Side-chain changes in a minibinder against a nucleoside 2-deoxyribosyltransferase-like protein

The site on this Actinomycetes nucleoside 2-deoxyribosyltransferase-like protein asks a binder to cover an uneven, largely helical surface, where bulky aromatic and aliphatic side chains lie beside glycines and a few polar or charged groups. All structures and binding effects described here are computed, not measured in a laboratory.

Target sequence: MHAYYCAKCKNEQTDPTDALKFAASIGLELWLPKDEVTFDFPRGAQQCQTAIDKAECVICQPPIGNDCSWELGYAIGIGKPVYVIGTLAEQDWMTKLGVTHVDPVSLTAEKS

Starting binder sequence: EEEFEEEERELREFFLEMMREIEEELGGEARNNALFFLLTFYFTRLRRIRARRRRRRRRRRRQ

A model of the two together, with the target as the first chain:
């Protein structure tokens, strides 16, 4: 069972550390497109869509680009939980669509 | 059938309101990304509403 990692990865993968911590906190492995996608467009995009279909949720790490935007829209459209770590310029309307914002500081908070 | 039409109307009204907010609040690349997000959401949700409607129609025909 996995969470889909939605972040820029074409030239350099966005650091997934916070997303890994959040996924672990809810008992999920993180599916990283850079590690998992094996085909070029368009089959690579189909691999991502299938991964979103199978995922328990989507975890997004800003900044977002064109690919992230459609992945988020698709995920919300099919009713997957979507979490965004940190803040986005696109803020309030995303919350109206049901995106949950996760404070990255809360991921480093310790329970004794 | 009327509940599906209402669901589509509500989705369209929500989409138009969000379009207005995006156009008012964002510009440049952020606006384009937000519009793409919103468009992808809208057509994905619409497609699912219509798929549910088709499944309901099939069940009725089999009875």

Helix 1 of the 63-residue binder meets target W93, K96 and L97, while helix 2 runs along target residues 64 to 78. Every residue cited with a number above 63 belongs to the target, and the rest belong to the binder. Each mutant is made from and compared with the baseline, the best design so far.

1. F14L+L26A+F36K+F41R makes predicted binding far weaker. In the baseline, F36 rests on target N66, S69 and W70, F41 covers G73, I76, G77 and L97, F14 meets L97, and L26 meets E90. The mutant cannot be placed reliably. Burying two positive charges is a plausible cause, although no mutation is isolated.

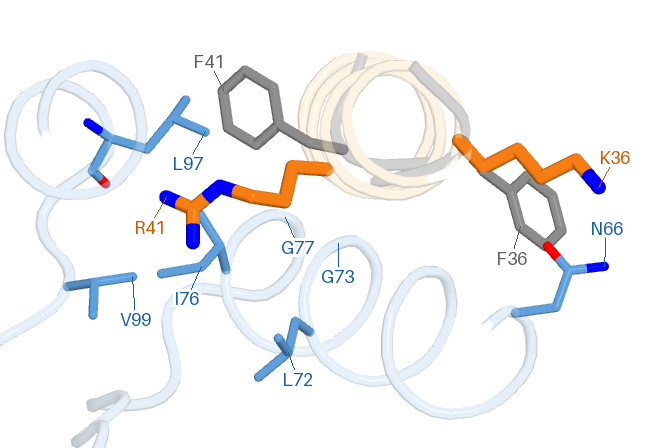
F41R and F36K are overlaid on the baseline pose near target N66, I76 and L97, with old side chains gray, new ones orange and target residues blue. Only one of the repeated predictions is pictured each time, with dashes for its possible hydrogen bonds; only those that persist from model to model count as bonds in the text.

2. Engineered into the baseline, A30L+T44D greatly loosens modelled binding. A30 only grazes target E90, whereas T44 sits against Y74 and G77. No dependable pose emerges, but aspartate may be costly to strip of water on that uncharged patch.

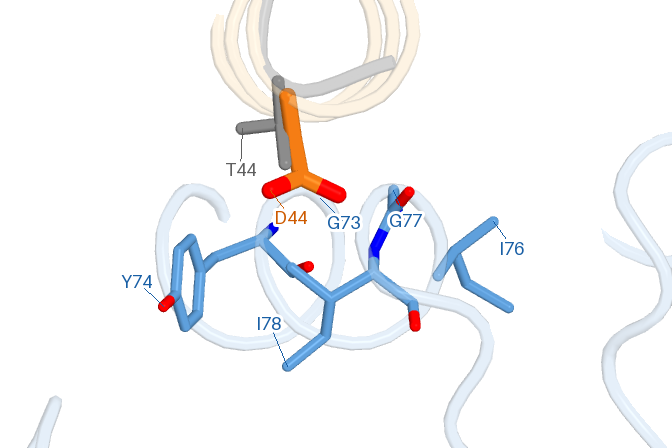
T44D is overlaid on the baseline pose beside target Y74, G77 and I78.

3. If E25D+R45G is introduced, the predicted verdict is severe impairment. E25 has no lasting target contact, while R45 hydrogen-bonds to the backbone of target I76 and G77. The mutant's placement is uncertain, but glycine would remove that side chain and could also destabilize helix 2.

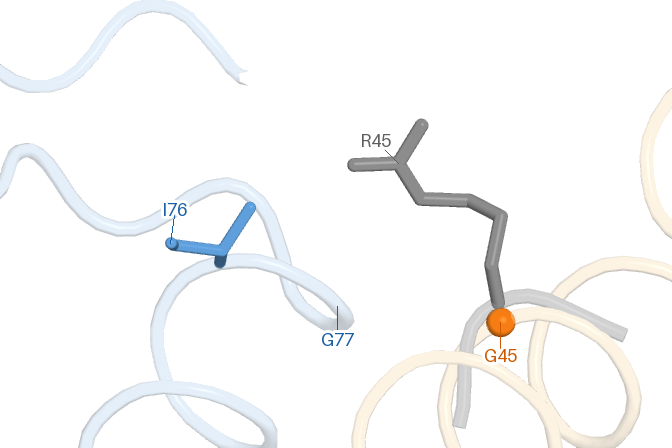
R45G is shown with target I76 and G77.

4. As a result of A30E, predicted affinity increases. Where alanine only brushes target E90, the longer glutamate hydrogen-bonds to Q91, plausibly adding a polar anchor at the edge of the site. Binder L26 also gains W93, while F37 loses M94. A30E is carried forward.

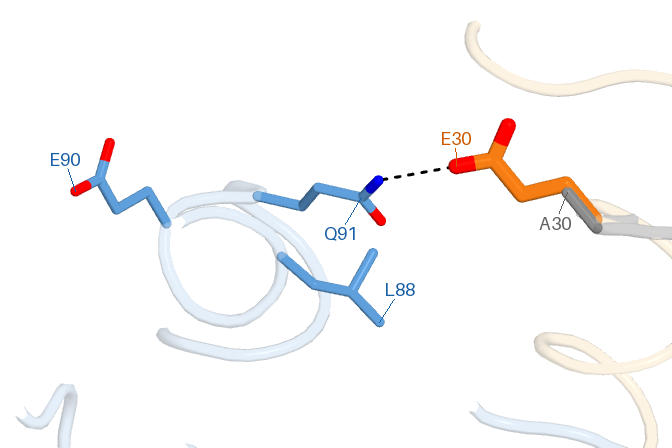
A30E is shown with target L88, E90 and Q91.

5. For the F14H+F36Y+F37Q+R45M mutant, computed affinity falls steeply. Baseline F37 lies among target S69, L72, G73, I76, W93 and L97, mostly nonpolar surroundings that probably suit glutamine poorly. Methionine cannot donate the hydrogen bonds of R45, and positions 14 and 36 become more polar. Without a trustworthy pose, these explanations remain tentative.

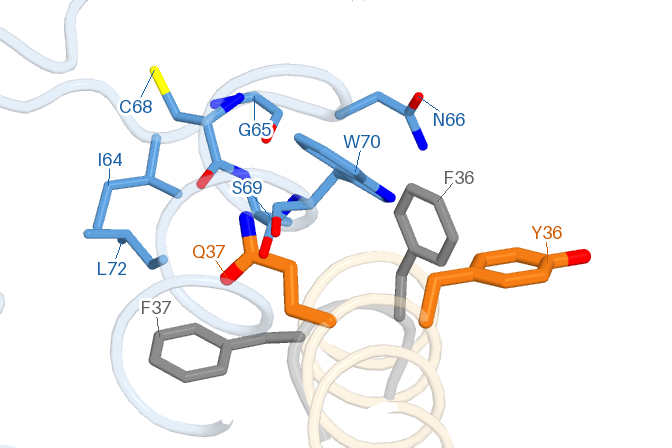
F37Q and F36Y are overlaid on the baseline pose near target N66, S69, W70 and L72.

6. What I22M produces is much weaker predicted binding. Isoleucine on helix 1 presses against target W93, but methionine keeps no steady contact. Binder F36 also loses S69, and new contacts from L26, M94's neighbour F37, and L38 do not compensate. A branched, less flexible side chain seems to fit this tryptophan better.

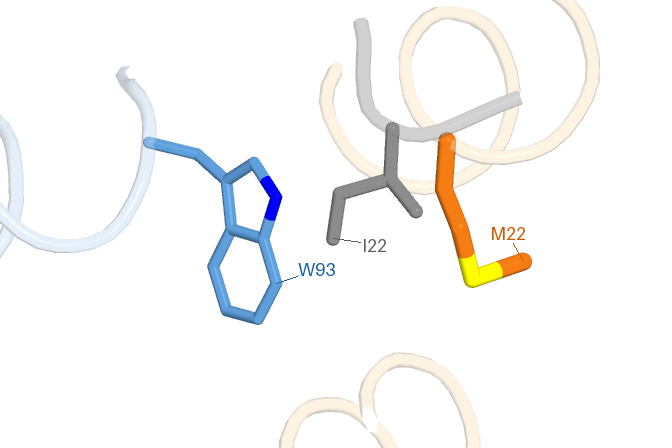
I22M is shown with target W93.

7. E21I makes predicted binding weaker. The salt bridge to target K96 disappears, and isoleucine finds no stable partner. Binder M18 also loses K96, and I22 and L26 lose W93, suggesting that helix 1 loosens despite new hydrogen bonds from helix 2 to the target backbone.

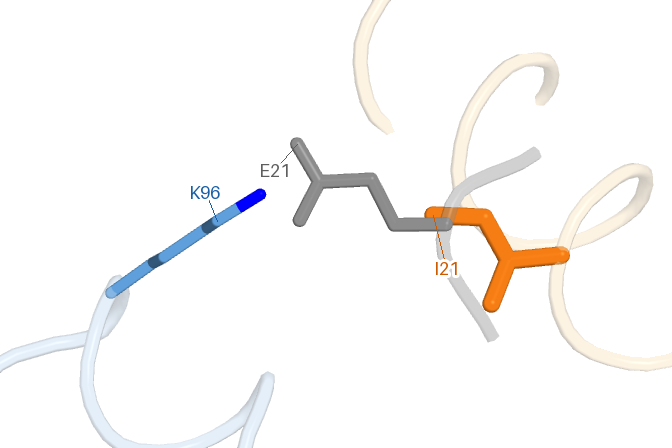
E21I is shown with target K96.

8. Engineered into the baseline, E21I+E30D+F36L+T44A loosens modelled binding. The salt bridge to target K96 is lost, and the shorter D30 no longer hydrogen-bonds to Q91. L36 keeps N66 and W70 but not S69, while A44 retains Y74 and G77. The missing polar links, including one from binder N33 to I64, may explain the decline.

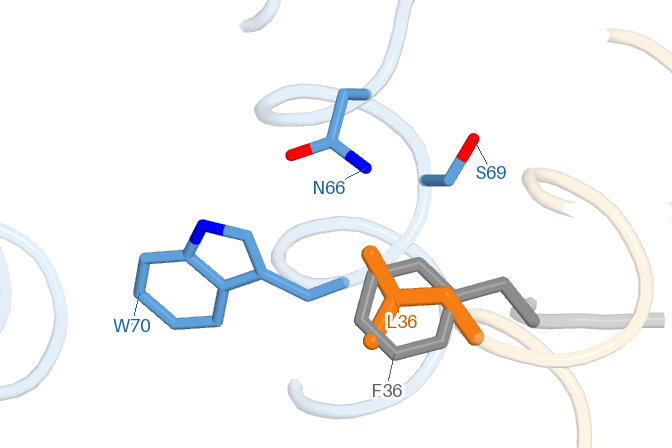
F36L is shown with target N66, S69 and W70.

9. If F36S is introduced, binding is expected to be impaired. Serine hydrogen-bonds to target N66, as binder N33 now does, but gives up the ring's packing against S69 and W70. The salt bridge from E21 to K96 also breaks. The added hydrogen bonds apparently do not repay these losses.

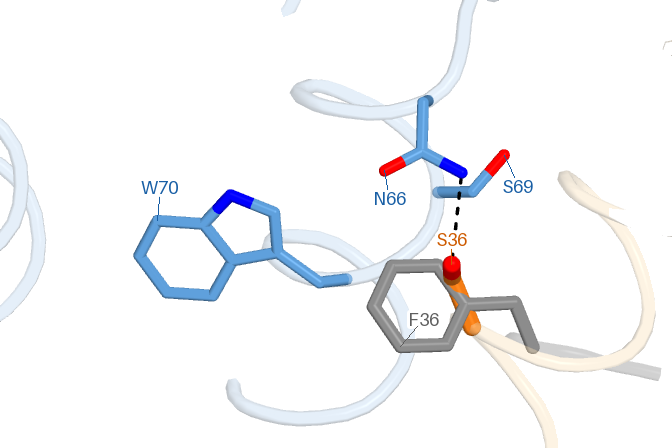
F36S is shown with target N66, S69 and W70.

10. As a result of F37M, predicted affinity roughly holds. Methionine keeps target S69, L72 and W93 and adds M94, while releasing G73, I76 and L97. A flexible nonpolar chain thus seems an adequate substitute for the ring. The baseline is unchanged.

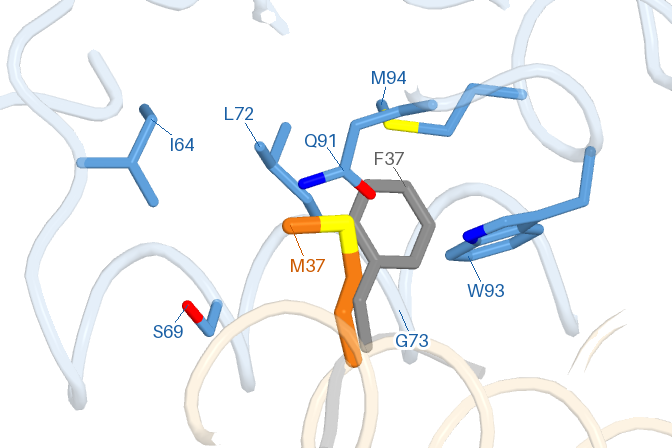
F37M is shown with target S69, L72, W93 and M94.

11. For the F14L+E21I+F37M+T40V mutant, computed affinity rises. L14 still meets target L97, which binder M18 now also reaches, and I21 lies against K96 without a salt bridge. V40 keeps W70, G73 and Y74, replacing a hydroxyl with a methyl that may better suit these aromatic neighbours. Since E21I alone is unfavorable and F37M neutral, the gain presumably comes from F14L, T40V or the combination. All four are carried forward.

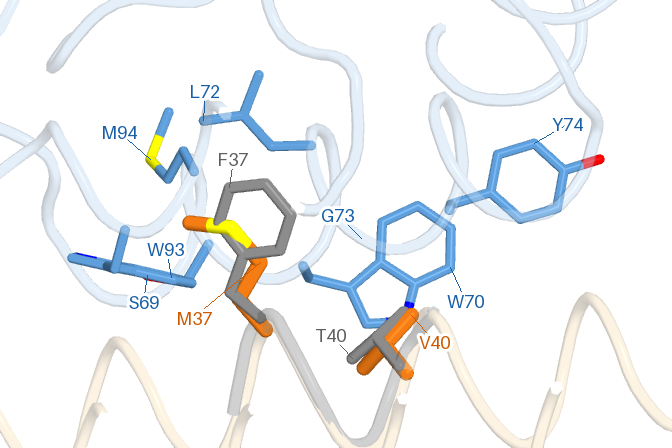
F37M and T40V are shown with target W70, Y74, W93 and M94.

12. What E8M+M19K produces is essentially unaltered predicted binding. Neither helix 1 position steadily touches the target before or after, which probably explains why the changes in charge are tolerated. Neither mutation is kept.

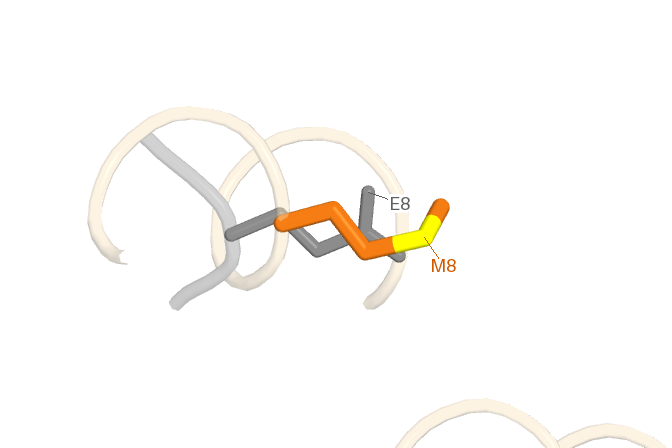
E8M is shown with no target residue near enough to draw.

13. L14W+A34K+F36I+R48A makes predicted binding weaker. W14 adds target W93 and I36 adds S69, but K34 gives up alanine's contact with W93, and A48 cannot reach I78. Binder M18 and I21 also leave K96. These losses apparently outweigh the gains, though their shares cannot be separated.

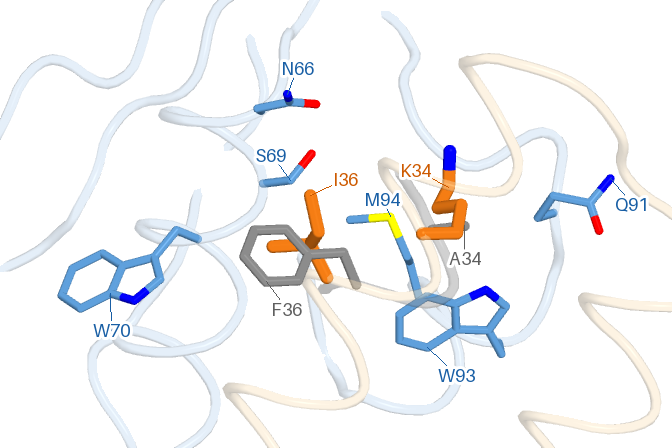
F36I and A34K are shown with target N66, W70, Q91 and W93.

14. Engineered into the baseline, I22L+E25I+E30Y+A34L sharply loosens modelled binding. L22 and L34 still meet target W93, while I25, Y30 and L34 all lean on E90, and Y30 reaches A89. Binder N33 loses G65. These contacts do not readily explain so large a drop, although surrounding acidic E90 with nonpolar bulk may contribute.

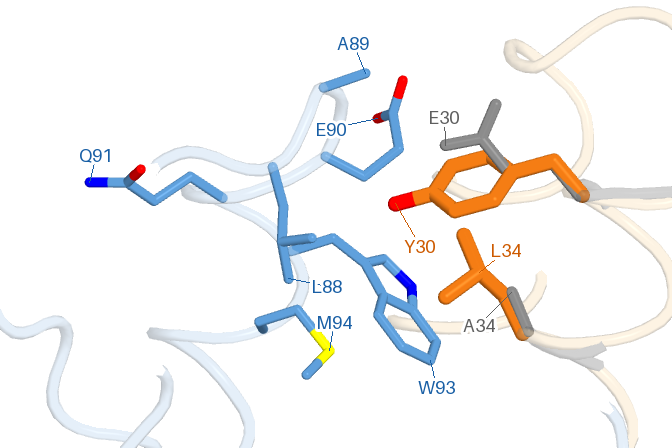
E30Y and A34L are shown with target A89, E90 and W93.

15. If M18L+A34L+M37F+R48W is introduced, the predicted verdict is severe impairment. F37 recovers its broad contacts, but W48 only skims target G77 and I78. Binder positions 18 and 21 lose K96, which E17 now bridges, and L26 loses W93. Leucine at 34 and phenylalanine at 37 may together crowd that tryptophan.

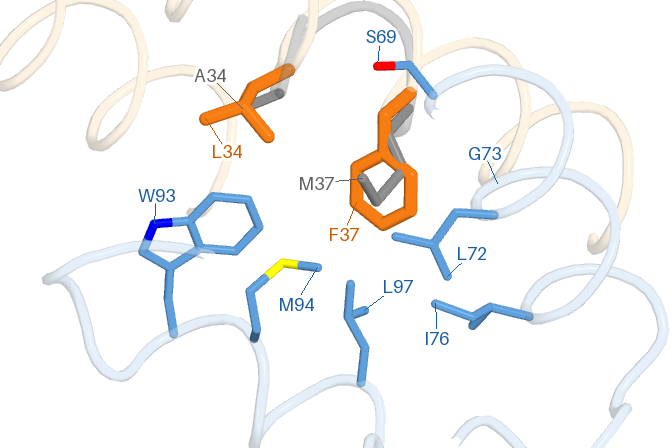
M37F and A34L are shown with target L72, I76, W93 and L97.

16. As a result of N33R+A34K+V40I+R45K, predicted affinity decreases greatly. In the baseline, N33 and A34 sit close to target G65 and W93 respectively, V40 faces G73, and R45 bonds to the backbone of I76 and G77. No reliable arrangement is found for the mutant, perhaps because long cationic chains at 33 and 34 obstruct close approach.

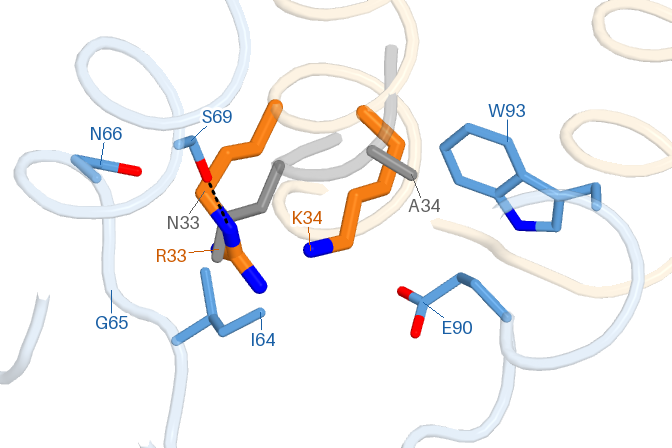
N33R and A34K are shown with target G65, S69, E90 and W93.

17. For the M18V+F36L mutant, computed affinity rises. V18 keeps target W93 and K96 but releases L97, and L36 keeps N66 while exchanging W70 for S69. Binder E17 gains a salt bridge to K96, and T44 reaches I78. The smaller nonpolar side chains may let both helices settle better. Both mutations are carried forward.

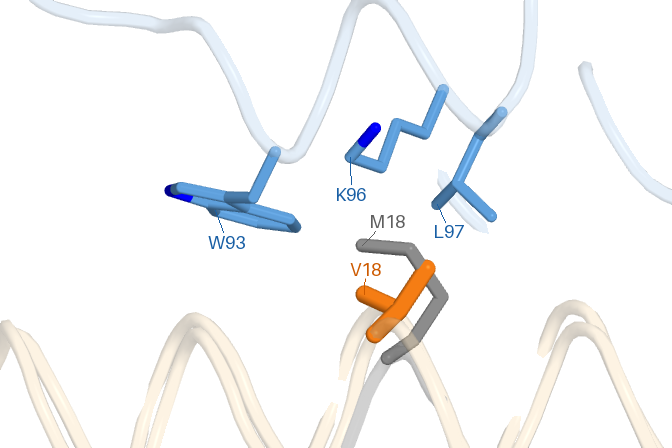
M18V is shown with target W93, K96 and L97.

18. What A34L produces is weaker predicted binding. Leucine touches target W93 just as alanine does, gaining no partner, while binder I21 loses K96. The extra bulk may displace helix 1, so alanine stays.

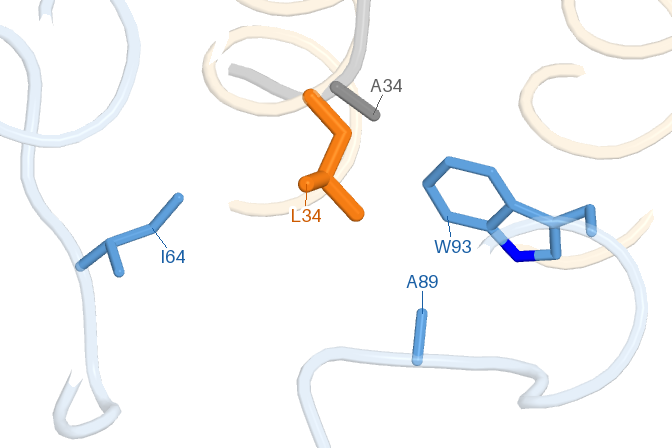
A34L is shown with target I64, A89 and W93.

The best design is mutant 17, which carries F14L+M18V+E21I+A30E+F36L+F37M+T40V relative to the start. It is predicted to bind far better than the starting binder, with a confidently modelled interface.

Final binder sequence: EEEFEEEERELRELFLEVMRIIEEELGGEERNNALLMLLVFYFTRLRRIRARRRRRRRRRRRQ

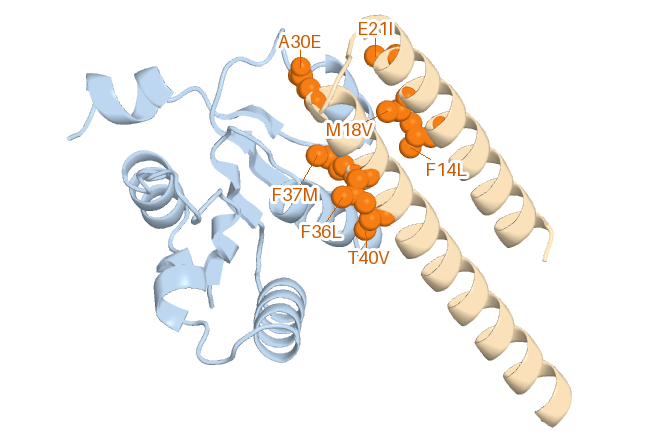
The final complex is shown with the target pale blue, the binder pale orange and the side chains that differ from the start as orange spheres.

The predictions favor a mostly nonpolar face of moderate bulk. On helix 2, this means alanine at 34 against target W93, leucine at 36 beside N66 and S69, methionine or phenylalanine at 37 near L72 and W93, and V40, F41 and T44 over the stretch containing G73 and G77. On helix 1, aliphatic L14, V18, I21 and especially I22 cover the patch formed by W93, K96 and L97. Several of these choices are supported only in combination.

Polar groups are favored around that face, with E17 pairing with target K96, N33 beside G65, R45 and R48 bonding to the backbone of residues 76 to 78, and glutamate at 30, although its bond to Q91 does not persist. Single mutations argue against methionine at 22, leucine at 34, serine at 36 and removing the K96 salt bridge without other changes. Combined mutants suggest, less directly, avoiding charged or strongly polar side chains within the nonpolar face and retaining arginine at 45.